# A helical minibinder against a Rhizobacter DUF1488 protein

The target is a DUF1488 domain-containing protein from Rhizobacter sp. Root1221: MRQLRRHPSPQPGRSARLFTRSLAMTTPFPAFFHPDSKAVRFSVLIDDQPVGASITQSTLHYRFRPTSVNEDPLETYTANAKQIEDAVRRRVAEGSLEPVMVREFDLRQGV

The starting binder has 63 residues: QREALRRLGFTEEELRELEREERRMDRLVRLAAEGDPSVTAEEAERASDAYDRAYRRLRRARQ

Co-folded model of the target and the binder:
């Protein structure tokens, strides 16, 4: 009974392609730290559509906590989420595809 | 983008370095969005780190 198809290996459904949890289909997913890639993955609602994005632990550290050690990247993201989400909105407005990889350059203001 | 970086004082060689890293990151993101099984989100995240390492190095050299 070999069968069936397909879906098993899986194209990720709509869930922001390759790095969203497969649970939250109708709402944005909450931010989480992905240990293998050392990045916080999150979503931003833009025009009521979730857009997947990621910011690495290194980017969070050098931008927001440059003198800290042992800081928690998820806490750093949470403390700065508005600025990070605003950067994602600008990147999408400029034509970037999801998933949006947030860089330090994206976090500057007015330049 | 290029113009904003040029206003920060980067040379043409430095701009080319950052643009190469940006193009690599953008290509990986596009392939991941298309579902290419040879590209993972981790690869795209590593590419964004490579861009940021270059950006930090070049920006610090101007201080």
């Amino acid at each position: 009974m070999r069968q069936l198809r397909r879906h098993p290996s899986p194209q990720p459904g709509r869930s922001a392609r390759l790095f969203t949890r497969s649970l939250a289909m109708t709402t944005p997913f909450p931010a989480f730290f992905h240990p293998d890639s050392k990045a916080v993955r999150f979503s931003v609602l833009i025009d009521d559509q979730p857009v997947g994005a990621s910011i690495t632990q290194s980017t969070l550290h050098y931008r927001f906590r440059p003198t800290s050690v042992n800081e928690d990247p998820l806490e750093t993201y949470t403390a700065n989420a508005k600025q990070i989400e605003d950067a994602v909105r600008r990147r999408v407005a400029e034509g970037s595809l999801e998933p949006v990889m947030v860089r330090e350059f994206d976090l500057r203001q007015g330049v | 983008q290029r113009e904003a970086l040029r206003r920060l004082g980067f040379t043409e060689e430095e701009l080319r370095e950052l643009e190469r890293e940006e193009r690599r990151m953008d290509r990986l993101v596009r392939l991941a969005a298309e579902g290419d099984p040879s590209v993972t989100a981790e690869e795209a995240e590593r590419a964004s780190d490579a861009y940021d390492r270059a950006y930090r190095r070049l920006r610090r050299a101007r201080q």

The binder's three helices meet a varied surface. The target presents a polar patch around Ser37, Arg41, Ser54 and Thr56, a loop bearing the nonpolar Leu97, Pro99 and Met101, and an adjoining stretch of Arg103, Glu104 and Phe105. All structures and outcomes here are computed, not measured. Each mutant is compared with the parent, the best design up to that point.

## Helices 2 and 3

In p.Ala32Tyr/p.Ala41Phe, aromatic rings replace binder Ala32, which grazes target Leu18, and Ala41, which rests on target Phe19. When you put these changes into the binder, predicted affinity rises, and the mutant becomes the parent. The pose shifts: Tyr32 meets target His7 and Pro99, while Phe41 covers target His7, Arg41, Ser54, Pro99 and Met101. Binder Met25 also reaches target Met101. The rings plausibly bury more nonpolar surface, though their separate contributions are unknown.

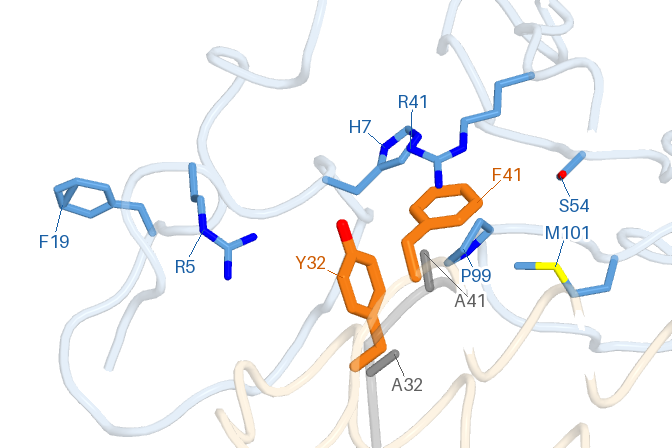
The p.Ala32Tyr/p.Ala41Phe changes near target His7, Arg41, Pro99 and Met101, with old side chains gray, new ones orange and target residues blue. The close-ups each come from a single predicted structure, whose polar contacts are dashed; the discussion ignores those that don't recur across predictions.

The change p.Ala54Lys alters a helix 3 residue with no steady target contact. Its predicted consequence is strengthened binding, and it is carried forward. The lysine makes no steady contact either, so the interface does not explain the gain.

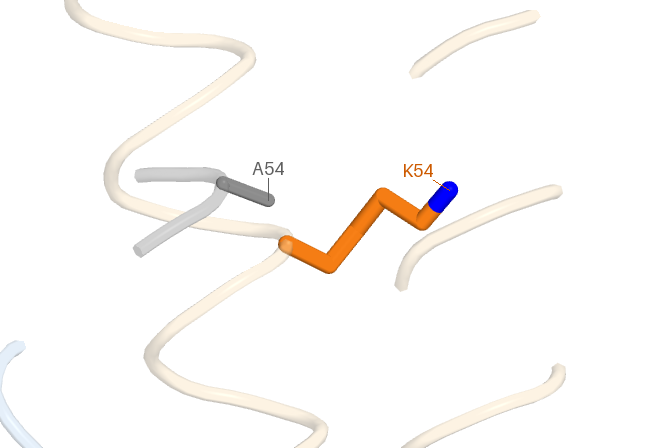
The p.Ala54Lys change, with no target residue near enough to draw.

## The polar patch and its surroundings

The mutant p.Phe41Trp/p.Glu45Arg enlarges the ring lying over target Pro99 and Met101 and reverses a neighboring charge. Binder Glu45 hydrogen-bonds to target Ser37 and Ser54, packs against Ala39 and Met101, and forms a salt bridge with target Arg41. Our model estimates that the changes greatly diminish binding, and the parent stays. No reliable pose emerges. Arginine would face a like charge, and tryptophan may be too bulky.

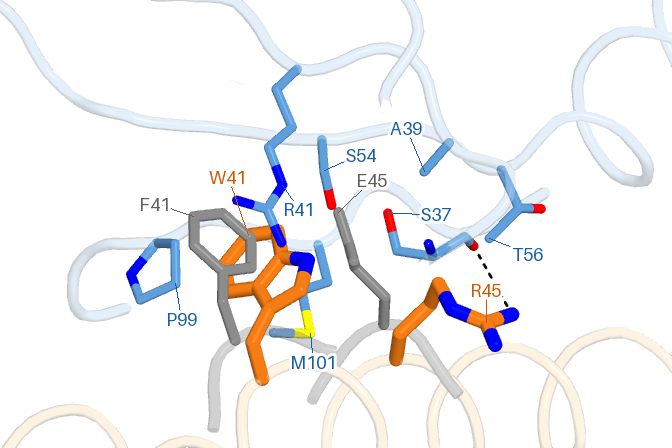
The p.Phe41Trp/p.Glu45Arg changes beside target Ser37, Arg41, Ser54 and Met101.

In p.Glu34Lys/p.Ser48Tyr/p.Asp49Asn, the outgoing binder residues respectively brush target Arg14, lie against Met101 and hydrogen-bond to Thr56. When you introduce all three changes, predicted affinity falls steeply, and they are dropped. The model cannot place this binder with confidence. Tyrosine may crowd the space that serine fits, and asparagine may accept the hydrogen bond less well.

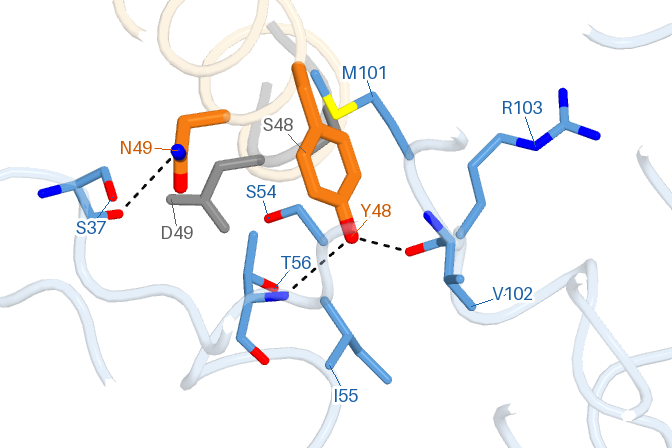
The p.Ser48Tyr/p.Asp49Asn changes near target Thr56, Met101 and Arg103.

The pair p.Met25Ile/p.Glu45Arg replaces binder Met25, which lies on target Met101 and Arg103, along with the glutamate paired with target Arg41. The computed consequence is severely weakened binding, so the parent is retained. Again the pose is uncertain. The recurring charge reversal is a natural suspect, although branched isoleucine may also lack methionine's reach.

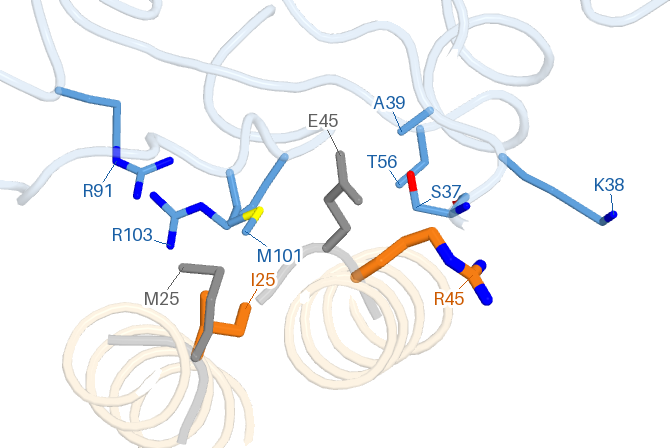
The p.Met25Ile/p.Glu45Arg changes near target Ser37, Ala39, Met101 and Arg103.

In p.Asp36Tyr/p.Glu42Asp, the binder exchanges a loop aspartate that skims target Arg14 and shortens a glutamate touching target His34 and Ser37. Our model estimates that binding is essentially unchanged, and neither change is kept. Tyr36 finds no steady partner, while Asp42 retains target Ser37 and forms a salt bridge with target Arg41. The shorter acid appears adequate here.

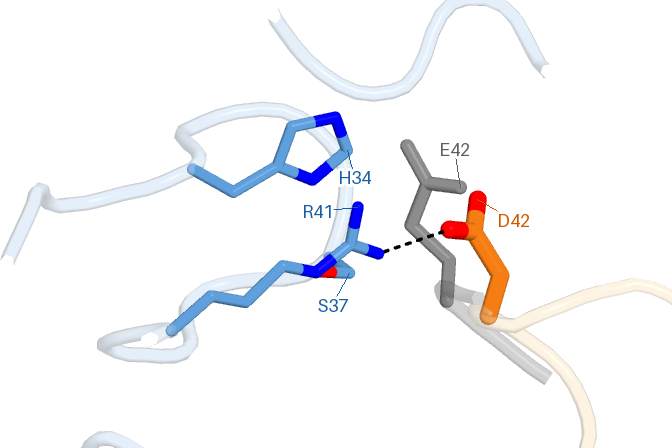
The p.Glu42Asp change beside target His34, Ser37 and Arg41.

The mutant p.Glu22Lys/p.Ala33Gly/p.Glu45Gln replaces the binder glutamates paired with target Arg103 and Arg41, plus an alanine lightly touching target Thr20 and Glu98. When you make these changes, expected affinity drops sharply, and the parent stands. No dependable pose is found. Glutamine can hydrogen-bond but lacks charge, lysine would repel arginine, and glycine can loosen a helix, so any of them could contribute.

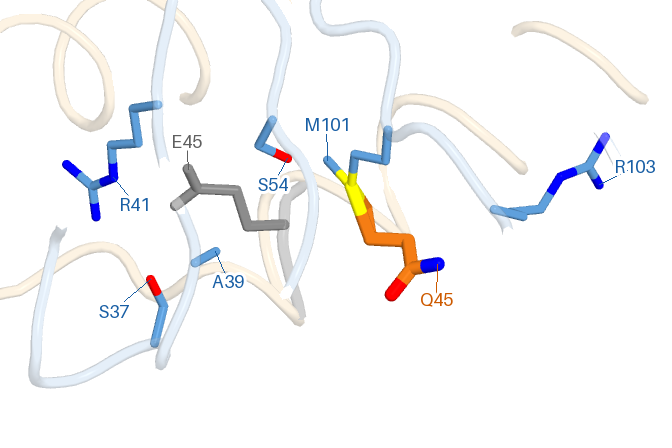
The p.Glu45Gln change among target Ser37, Ala39, Arg41 and Ser54.

## The interface margins

The changes p.Glu13Arg/p.Leu15Ile/p.Arg62Lys involve binder residues with no lasting target contact. The modelled consequence is strengthened binding, and all three enter the parent. Their replacements also lack steady contacts. An effect on overall charge or helix packing is conceivable, but the contacts offer no explanation.

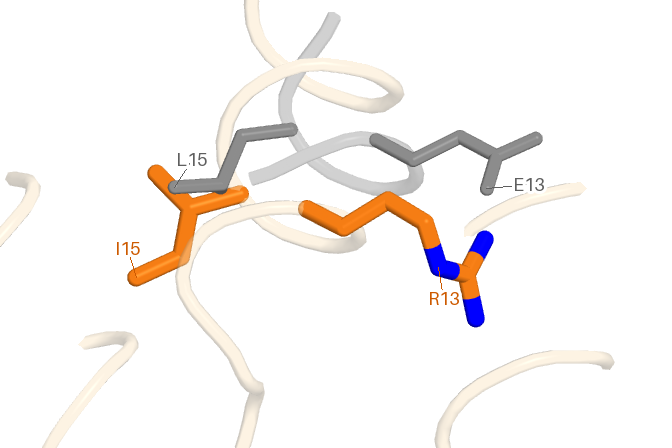
The p.Glu13Arg/p.Leu15Ile changes, with no target residue close enough to show.

## The salt bridges

The pair p.Glu45Asp/p.Arg56Tyr shortens the acid facing target Arg41 and removes binder Arg56, which packs on target Tyr62 and pairs with Glu104. Our model estimates a large loss of binding, and the pair is discarded. The complex has no well-defined pose. Aspartate may fall short of glutamate's partners, while tyrosine cannot supply a salt bridge.

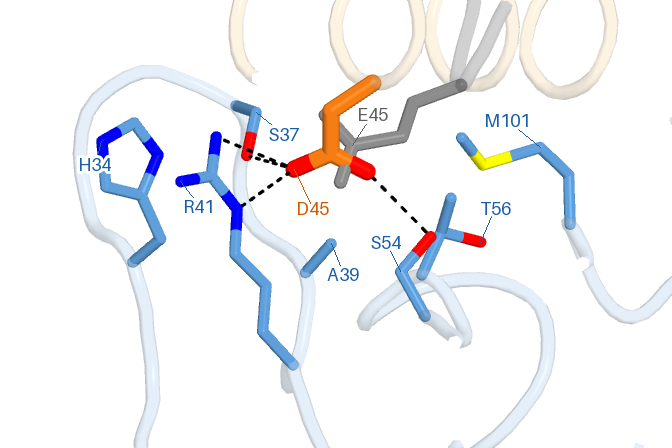
The p.Glu45Asp change near target Ser37, Arg41 and Ser54.

The single change p.Glu22Arg reverses the binder charge paired with target Arg103. When you put it into the binder, predicted affinity falls drastically, and the parent remains. No trustworthy pose survives. The effect belongs to this position alone, probably because attraction to Arg103 becomes repulsion, which would also fit the earlier lysine mutant.

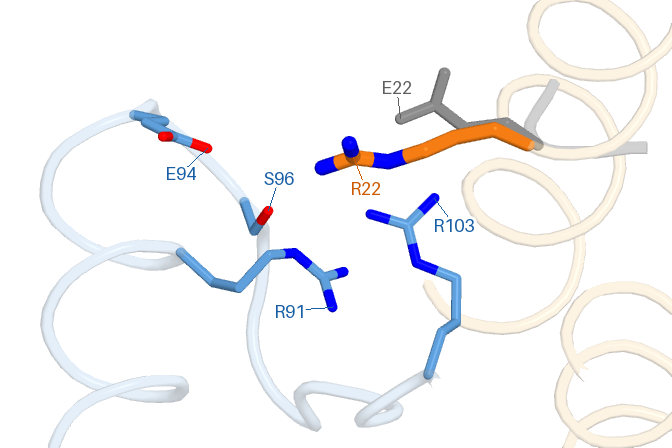
The p.Glu22Arg change laid onto the parent's pose, near target Arg91, Glu94 and Arg103.

## Around the Pro99 loop

In p.Tyr32Phe/p.Phe41Ala, binder Tyr32, now resting on target Met25 and Pro99, loses its hydroxyl, and the ring covering target Arg41, Ser54, Pro99 and Met101 is removed. The predicted consequence is preserved binding, and the parent is kept. Phe32 still meets target Pro99, but Ala41 only grazes target Arg41, and binder Ser48 loses target Met101. Despite its broad footprint, Phe41 seems dispensable, at least with phenylalanine at position 32.

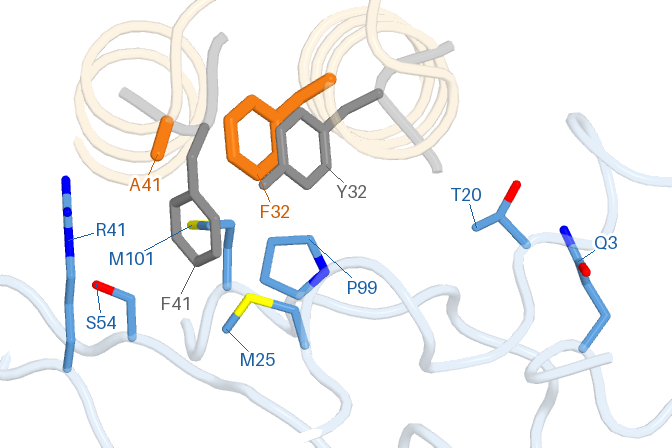
The p.Tyr32Phe/p.Phe41Ala changes near target Met25, Arg41, Pro99 and Met101.

The change p.Glu42Arg reverses the charge of a binder residue lying against target Ser37. Our model estimates that it greatly diminishes binding, so it is not adopted. Yet Arg42 keeps that contact and forms a salt bridge with target Asp36, while binder Tyr32 and the backbone of binder Asp36 and Val39 engage target Arg21. These added contacts do not explain the loss. Proximity to target Arg41 may favor an acid, consistent with the tolerated aspartate.

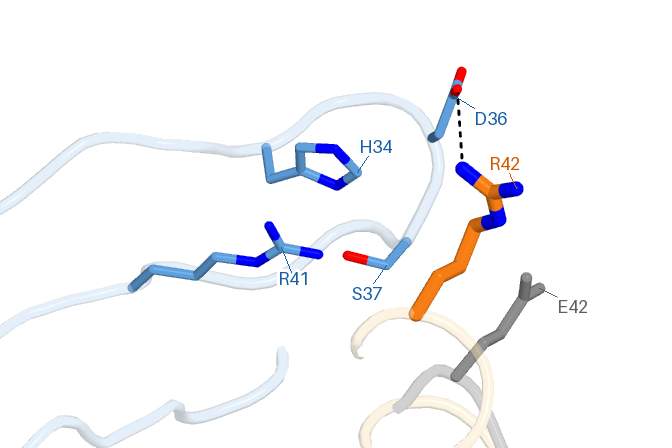
The p.Glu42Arg change beside target His34, Asp36, Ser37 and Arg41.

With p.Ala44Met, a longer side chain replaces a binder alanine touching target Met101. When you introduce it, predicted affinity holds, and the parent keeps alanine. Met44 reaches target Pro99 as well as Met101, suggesting room for a flexible nonpolar group but little reward for it.

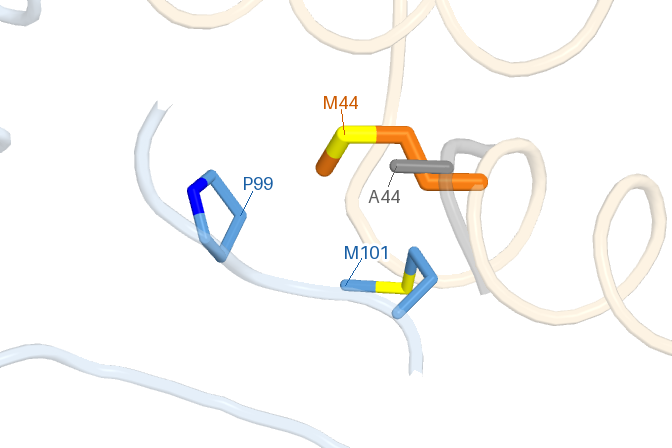
The p.Ala44Met change against target Pro99 and Met101.

## Around Phe105

The mutant p.Leu5Glu/p.Tyr55Arg/p.Arg56Val replaces binder Leu5 and Tyr55, both packed on target Phe105, and the arginine paired with target Glu104, which Tyr55 also touches. The expected consequence is much weaker binding, and the changes are set aside. The binder has no convincing placement. Charged groups probably cover the phenyl ring poorly, and valine forfeits the salt bridge.

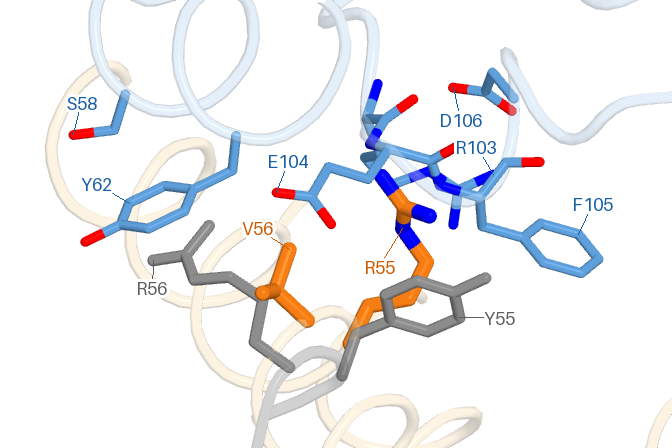
The p.Tyr55Arg/p.Arg56Val changes laid onto the parent's pose, near target Tyr62, Glu104 and Phe105.

The change p.Gln1Tyr replaces the binder's N-terminal residue, which also touches target Phe105. Our model estimates that it sharply diminishes binding, and glutamine stays. Tyrosine still packs against Phe105, so the contacts leave this loss unexplained.

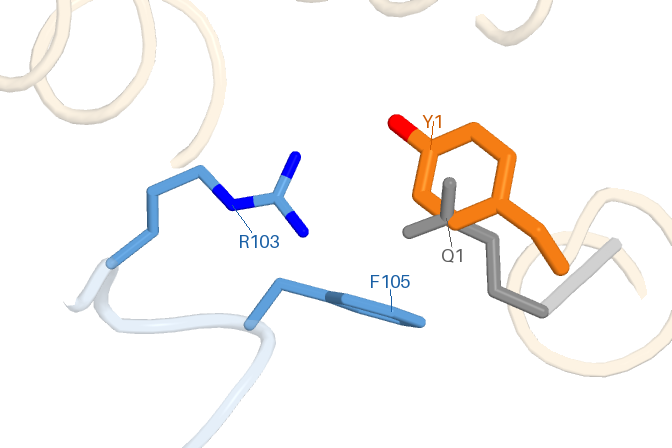
The p.Gln1Tyr change near target Arg103 and Phe105.

## From Leu97 to the polar patch

In p.Arg30Lys/p.Phe41Ile/p.Glu45Thr, the binder exchanges an arginine resting on target Leu97, the ring over target Pro99 and Met101, and the glutamate linking target Ser37, Arg41 and Ser54. When you make these changes, computed affinity falls steeply, and the parent stands. Lys30 keeps target Leu97, Ile41 makes only glancing contacts, and Thr45 merely packs on target Ser37. Binder Met25 and Ala44 lose target Met101, and binder Val29 moves from Leu97 to Met101. Binder Gln1 gains a hydrogen bond to target Arg103, while Glu42 nears the like-charged target Asp36. Since alanine is tolerated at position 41, the lost Glu45 network is the likelier cause.

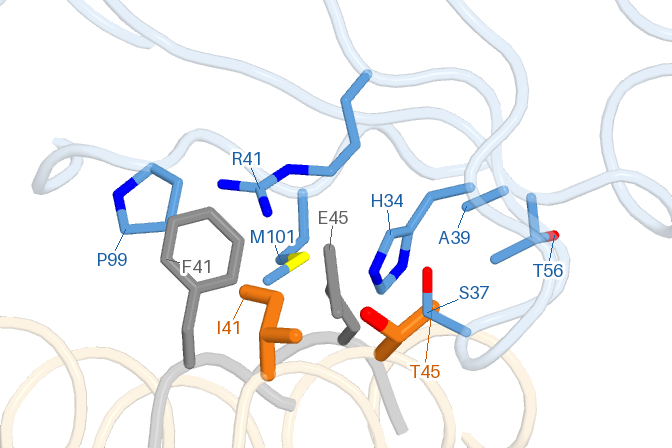
The p.Phe41Ile/p.Glu45Thr changes near target Ser37, Arg41, Pro99 and Met101.

## What the target wants

The best design carries p.Glu13Arg/p.Leu15Ile/p.Ala32Tyr/p.Ala41Phe/p.Ala54Lys/p.Arg62Lys. It has a confidently modelled interface and is predicted to bind far better than the starting binder.

Its sequence is: QREALRRLGFTEREIRELEREERRMDRLVRLYAEGDPSVTFEEAERASDAYDRKYRRLRRAKQ

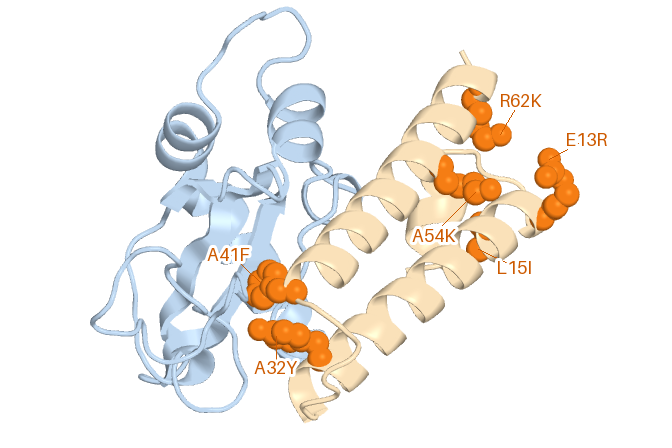
The final complex, with the target pale blue, the binder pale orange and side chains that differ from the start as orange spheres.

The predictions favor acids facing the target's arginines. Binder Glu22, opposite target Arg103, has the most direct support. Binder Glu45 appears to need both charge and length to link target Ser37, Arg41 and Ser54: every mutant replacing it fares far worse, though each carries other changes. Binder position 42 accepts either acid. Positive charge is best avoided at all three positions.

Over target Pro99 and Met101, the predictions favor nonpolar cover, with an aromatic ring at binder position 32 and Met25 nearby in the binder's same helix. Binder position 41 can be phenylalanine or, alongside Phe32, alanine, and position 44 takes alanine or methionine.

On the weaker evidence of combined changes, they also favor keeping binder Ser48 small, Asp49 against target Thr56, Leu5 and Tyr55 around target Phe105, and Arg56 paired with target Glu104. Tyrosine at the binder's N-terminus is disfavored. Some predicted gains arise away from the interface, and added contacts alone are no assurance of a better design.